# Side-chain swaps in a nanobody against an Actinomycetospora PH domain protein

The target is a Pleckstrin Homology (PH) domain-containing protein from Actinomycetospora.

Target sequence: MSLQGRIAESGQLAGPMRPEHRAGSVSHHGPGVQAIRRDILEGEQIYGIFGDRHGPTALIGVTNRRVLFMDAAYDDGRVALTSVPLKQIVSCSYITTVDQPVTEATVVGIKVGRNMFEVSCVSPEEAQDVHGLIMWHLIGL

Starting nanobody, numbered sequentially like the target: QVQLQESGGGLVQAGGSLRLSCAASGNISSFYDAGWYRQAPGKEREFVAAIFLRGSKFYADSVKGRFTISRDNAKNTVYLQMNSLKPEDTAVYYCASTPEGYWGQGTQVTVSS

In silico complex, binder last:
């Protein structure tokens, strides 16, 4: 990151910060990030917006109630912002190649019904935070 | 099985501080990510703070800047330092851990104005 600890993030995950990358988190700029933030309901707490913008699901927002996927390649010339209530998530997976340990995975798979949303994270640490946040909030339901 | 025991709750004046502890016992190899929820009478249970095994920390907006979560892995204990307490922080505070979903019995925090 550029910016550690910080993360005047809401609920943080500690804050938003470098070239690319500011650790653990996608920049708070950009139309995908703004679309997710504008969709948040009153009383809903967003814990982070993640993803390195590769692959068909560019970003994931994680809140205390749902995940929000920004699908940059929904189909020809269209994008989607998809909300999935946490109770509808079937599984959350770390995805990596056969020759790497799952502790180095940077892709998180989230299964909803028959659909798999794969989010490419900027680091294994970001992938672990996404997976952990989803699991943590599921126990609170 | 993991058992979680909270301690440190009590009565405190607004502006004061308390430190909650959550001690894990039993099969502590299942004690991974942990944290705190709270529930005031007549309200839904709400997330307060979590600390993951690798050290990442997450807070509800309502407590950020006032509460600090930490852990001592040698003691299998998670702490919640609560500063600048407000009457709205009055609740039963529950320790919880994932992925198994273990919960403590809760400790009462009461903040008087």
């Amino acid at each position: 990151m550029s910016l550690q600890g910080r993360i005047a993030e809401s609920g943080q995950l500690a804050g938003p910060m470098r070239p690319e990358h500011r650790a653990g988190s996608v920049s708070h700029h950009g139309p995908g990030v703004q679309a997710i933030r504008r969709d948040i309901l009153e009383g809903e707490q967003i814990y982070g917006i993640f993803g390195d913008r590769h692959g068909p699901t560019a970003l994931i927002g994680v809140t205390n109630r749902r995940v929000l996927f920004m699908d940059a390649a929904y189909d020809d010339g269209r994008v989607a912002l998809t909300s999935v209530p946490l109770k509808q998530i079937v599984s959350c997976s770390y995805i990596t190649t056969v020759d790497q340990p799952v502790t180095e995975a940077t892709v998180v798979g989230i299964k909803v019904g028959r659909n798999m949303f794969e989010v490419s994270c900027v680091s294994p640490e970001e992938a672990q935070d996404v997976h952990g946040l989803i699991m943590w909030h599921l126990i609170g339901l | 099985q993991v058992q979680l025991q909270e301690s440190g709750g009590g009565l405190v004046q607004a502006g004061g501080s308390l430190r909650l502890s959550c001690a894990a016992s039993g099969n502590i190899s299942s004690f991974y990510d942990a944290g705190w929820y709270r529930q005031a009478p007549g309200k839904e249970r709400e997330f307060v703070a979590a600390i993951f095994l690798r050290g990442s920390k997450f807070y509800a907006d309502s407590v950020k800047g006032r509460f600090t979560i930490s852990r001592d892995n040698a003691k299998n204990t998670v702490y919640l330092q609560m500063n600048s307490l407000k009457p709205e922080d009055t609740a039963v505070y529950y320790c919880a851990s994932t992925p198994e979903g273990y919960w403590g019995q809760g400790t009462q925090v009461t903040v008087s104005s």

All structures and binding effects here are computed, and none has been tested experimentally.

## F52H

Would F52H make the starting nanobody a worse or better binder? Much worse, by prediction.

In CDR2, F52 lies against the target's helical residues G132, L133 and W136. Histidine is smaller and more polar, so it probably suits this hydrophobic patch poorly. The variant has no reliable docked position.

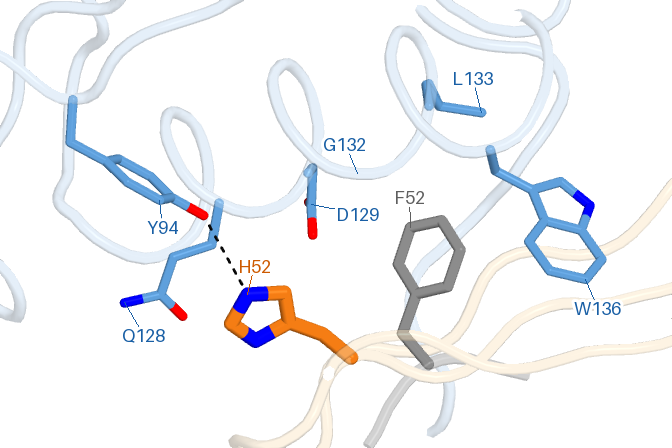
F52H near target G132, L133 and W136, with the old side chain gray, the new one orange and target residues blue. Dashes in these pictures mark polar contacts in a single prediction; only those that persist from model to model count as bonds in the text.

## D33N

Does D33N reduce affinity? No, predicted affinity rises, and this design becomes the current lead.

Both aspartate and asparagine at this CDR1 position only graze the target's G132 and W136, so contacts do not explain the gain. Removing a negative charge beside a nonpolar surface may help.

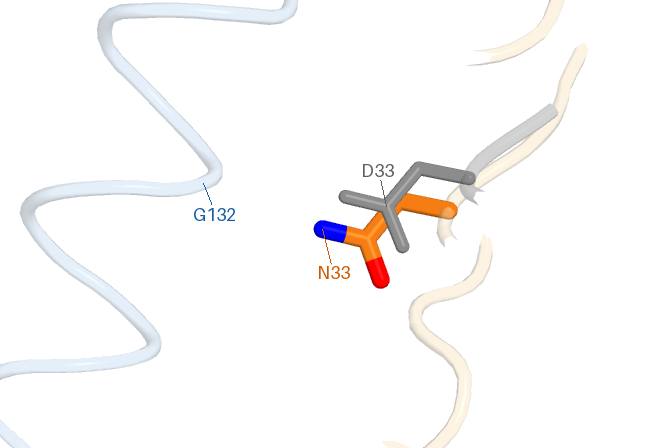
D33N near target G132.

## F58L

Does the F58L variant lose or gain affinity relative to the current lead? It is predicted to lose a great deal.

The CDR2 ring rests against the target's D129 and L133. With leucine, no dependable complex emerges, suggesting that hydrophobicity alone cannot replace a broad, flat aromatic face.

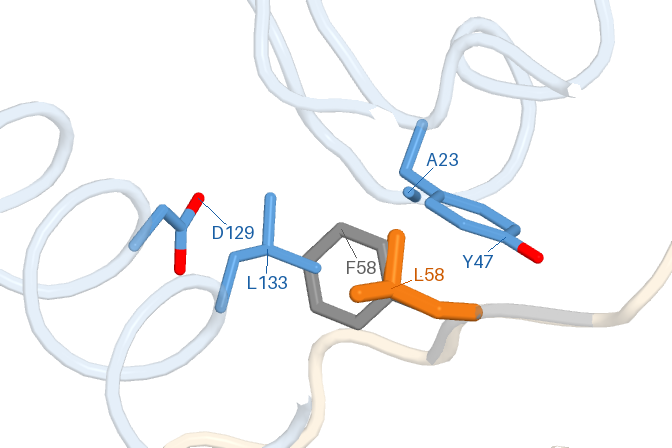
F58L overlaid on the earlier pose, near target D129 and L133.

## R54L

Hypothetically, would R54L weaken or strengthen binding? The model says it weakens it sharply.

In CDR2, R54 touches the target's E125 and forms a salt bridge with its D129. Leucine still reaches E125, but offers D129 no polar partner, and the nanobody shifts. Leaving that carboxylate beside a greasy side chain is the likely cost.

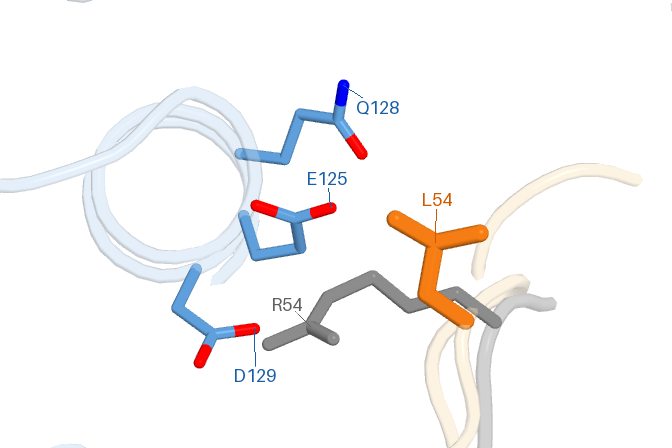
R54L near target E125, Q128 and D129.

## G35T

Does G35T lower affinity? Yes, computed affinity falls steeply.

G35, in CDR1, just brushes the target's W136. Threonine adds a branched side chain, and the binding mode becomes uncertain. Glycine probably matters for the room it leaves the tryptophan.

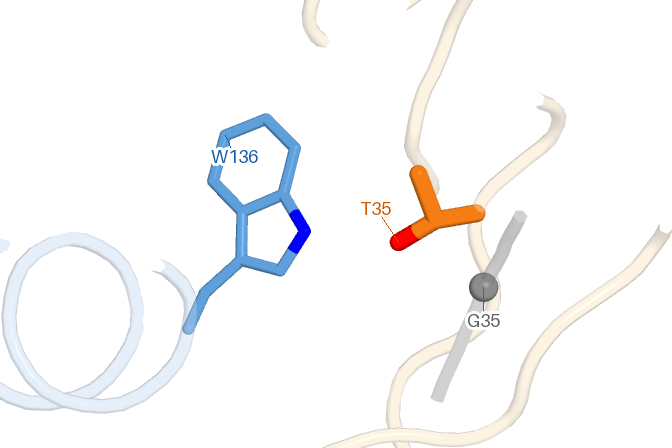
G35T near target W136.

## R54Q

Against the current lead, does R54Q lose or gain affinity? It gains in the prediction, and joins D33N in the current lead.

Glutamine gives up arginine's contact with target E125 and replaces the salt bridge to D129 with a hydrogen bond. Taken with leucine's result, this suggests that position 54 needs a hydrogen-bond donor but no positive charge. Why glutamine surpasses arginine is unclear from the contacts.

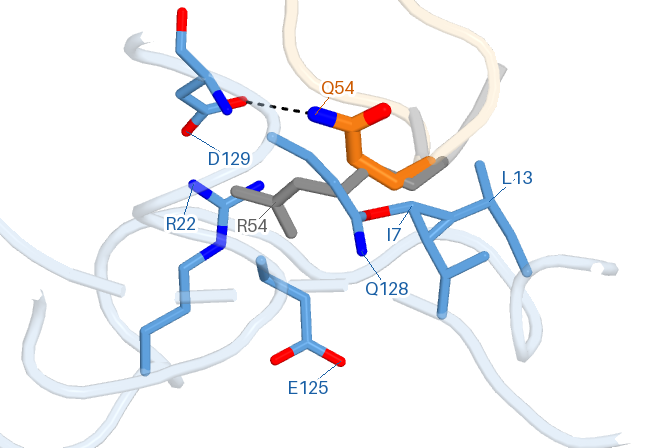
R54Q with the old binder overlaid on the new pose, near target E125, Q128 and D129.

## A50F

Would A50F leave binding worse or better? Far worse, according to the model.

This CDR2 alanine sits directly against the target's W136. Two aromatic rings can stack, but there is probably no space for a second here, and the variant does not dock convincingly.

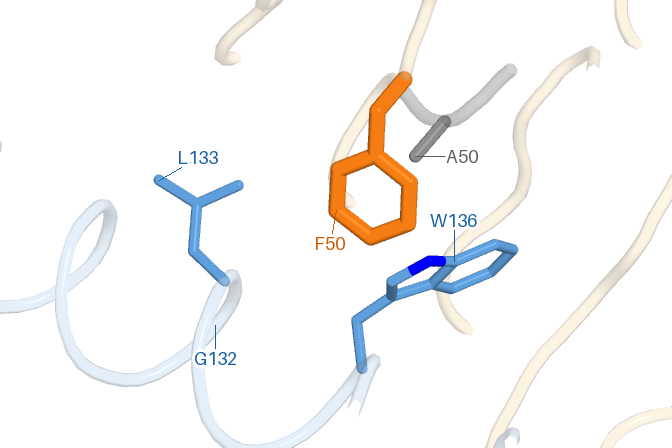
A50F near target G132, L133 and W136.

## T98S

Does T98S cost affinity? No, affinity is predicted to increase, and the current lead now carries D33N+R54Q+T98S.

In CDR3, threonine touches the target's M135, W136 and I139, while serine keeps only the last two. The nanobody resettles, bringing its P99 against target M135 and its Q54 against target Q128. Dropping a methyl group may allow a closer fit along the helix.

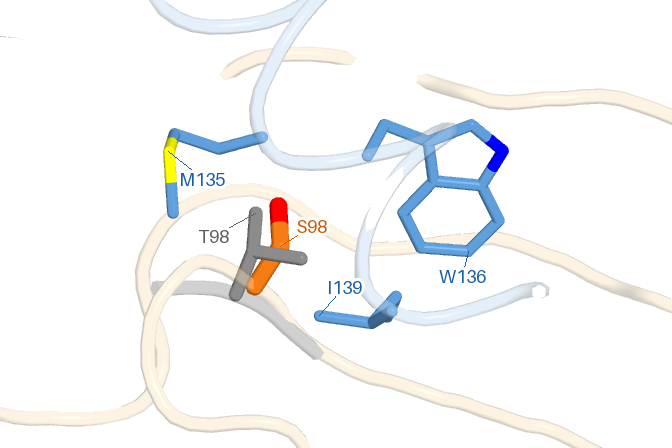
T98S near target M135, W136 and I139.

## A96E

Is affinity lost or gained with A96E? Much of it is lost in the model.

A96, in CDR3, is another small residue against the target's W136. Glutamate brings bulk and charge to a snug nonpolar site, and either could explain why no trustworthy pose is found.

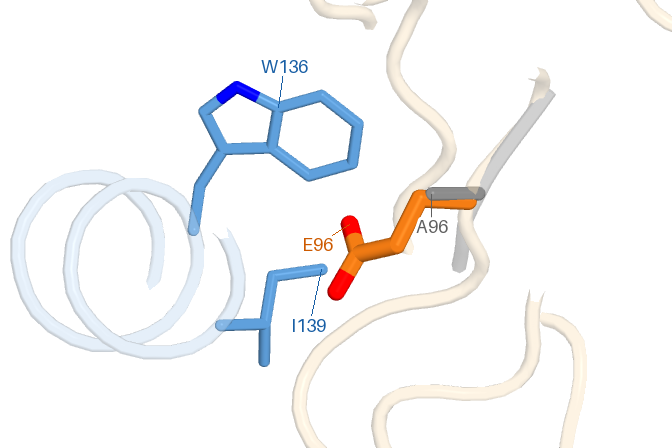
A96E overlaid on the earlier pose, near target W136 and I139.

## S98G

Would S98G make the nanobody bind worse or better? The prediction is much worse.

Serine nestles against the target's W136 and I139, which glycine hardly reaches. The pose moves, and the binder's Q54 loses target Q128. Among the three residues tried, serine seems the right size to fill this spot without crowding it. Glycine may also loosen the loop.

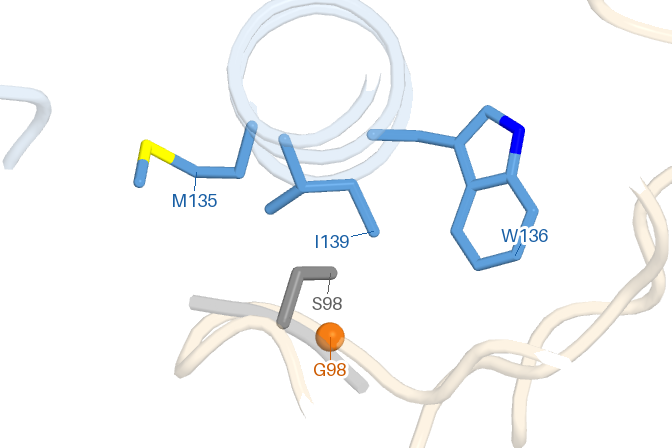
S98G near target M135, W136 and I139.

## S56D

Does S56D reduce affinity? Yes, the expected drop is large.

The CDR2 serine hydrogen-bonds to the target's D129. Aspartate cannot normally donate that bond and sets one negative charge beside another. Repulsion plausibly explains why the model cannot place this variant with confidence.

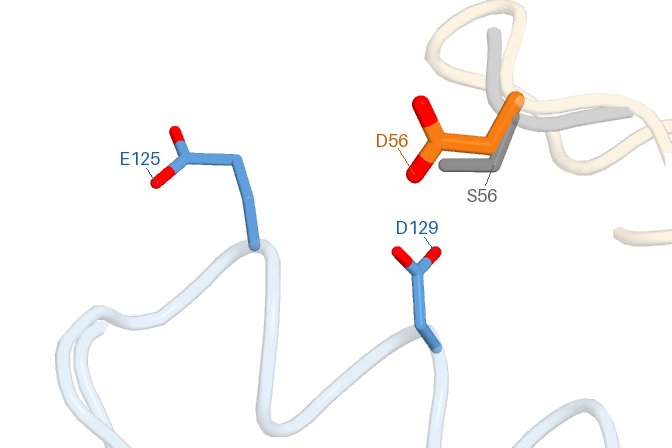
S56D overlaid on the earlier pose, near target E125 and D129.

## F52Y

Does F52Y lose or gain affinity compared with the current lead? It loses heavily, by prediction.

F52 now contacts the target's D129 as well as G132, L133 and W136. Tyrosine adds only a hydroxyl, yet no settled binding mode remains. Together with histidine's result, this points to a close-fitting site that prefers a wholly nonpolar ring.

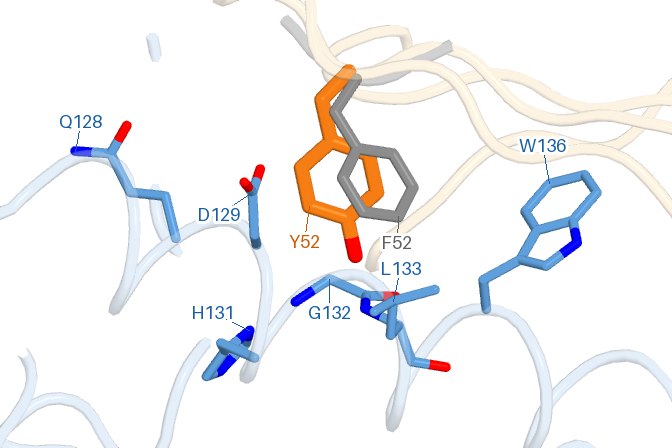
F52Y overlaid on the earlier pose, near target D129, G132, L133 and W136.

## P99Q

Hypothetically, would P99Q harm or help binding? It harms modelled binding greatly.

The CDR3 proline leans on the target's M135, whereas glutamine only skims its I139. As the nanobody shifts, framework Y37 loses its hydrogen bond to the target's W136 backbone and its contact with G140, and framework F47 parts from target H137. Proline's rigidity may hold the loop in a shape that seats the whole binding face.

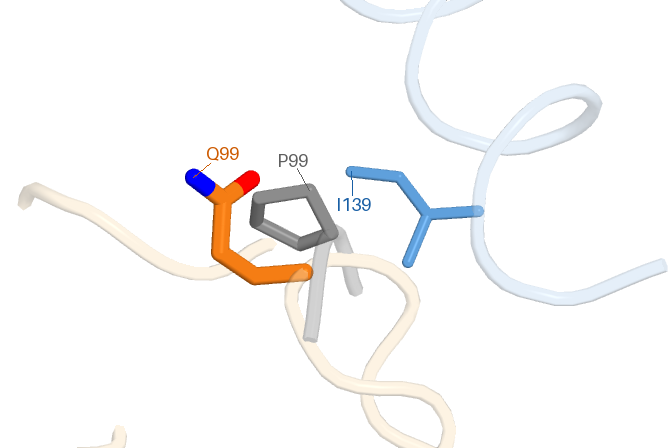
P99Q with the old binder overlaid on the new pose, near target I139.

## A96T

Does A96T decrease affinity? Yes, predicted affinity drops a long way.

Threonine keeps alanine's contact with target W136, but the pose changes. The binder's Q54 separates from target Q128, and its framework W103 from target I139. Since even this modest, uncharged side chain fares badly, limited space is a likely explanation for both swaps at position 96.

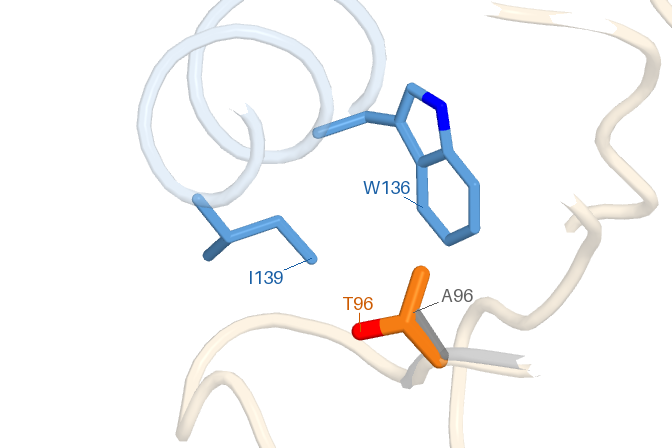
A96T with the old binder overlaid on the new pose, near target W136 and I139.

## E100I

Does the E100I variant lose or gain affinity? Neither: predicted affinity is about the same, and the current lead stays unchanged.

This CDR3 glutamate has no consistent contact with the target, and isoleucine only grazes target I139, although the pose shifts. The position probably lies too near the rim for either charge or hydrophobicity to count for much.

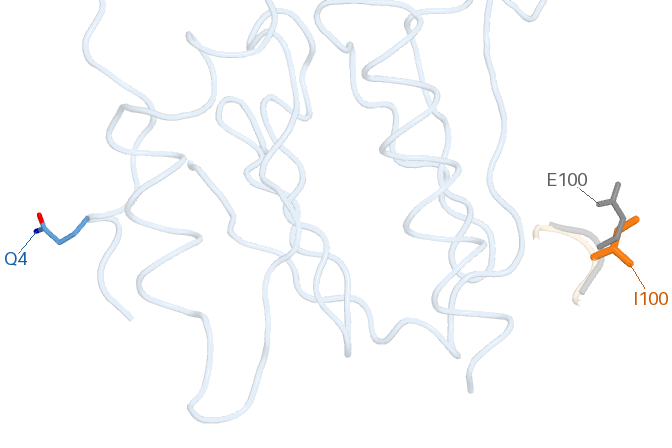
E100I, shown with target Q4.

## The resulting nanobody

The best design overall is D33N+R54Q+T98S, predicted to bind far better than the starting nanobody, with a confidently modelled interface.

Final sequence: QVQLQESGGGLVQAGGSLRLSCAASGNISSFYNAGWYRQAPGKEREFVAAIFLQGSKFYADSVKGRFTISRDNAKNTVYLQMNSLKPEDTAVYYCASSPEGYWGQGTQVTVSS

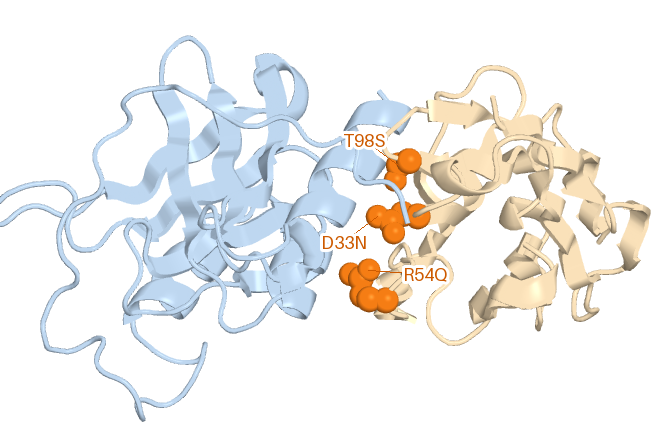
The final complex, with the target pale blue, the binder pale orange and the changed side chains as orange spheres.

## What this target wants

The predictions favor a close fit around the target's W136. The binder's G35, A50 and A96 should stay small, since every enlargement tried there fares badly. Serine suits position 98, and proline at 99 covers target M135. Phenylalanines at binder positions 52 and 58 are preferred over the target's L133 patch.

Target D129 favors hydrogen-bond donors, supplied by the binder's Q54 and S56. At binder position 33, neutral asparagine is preferred to aspartate, while position 100 appears tolerant.

The binder's Y37, F47 and W103 engage the target's W136 to G140 stretch, its Y59 and D61 hydrogen-bond to target Q45, and its Y32 touches target L3. None of these was varied, so their preferences remain unknown.

The predictions argue against added bulk beside target W136, polar rings at binder position 52, and acidic or purely greasy replacements for the donors facing target D129.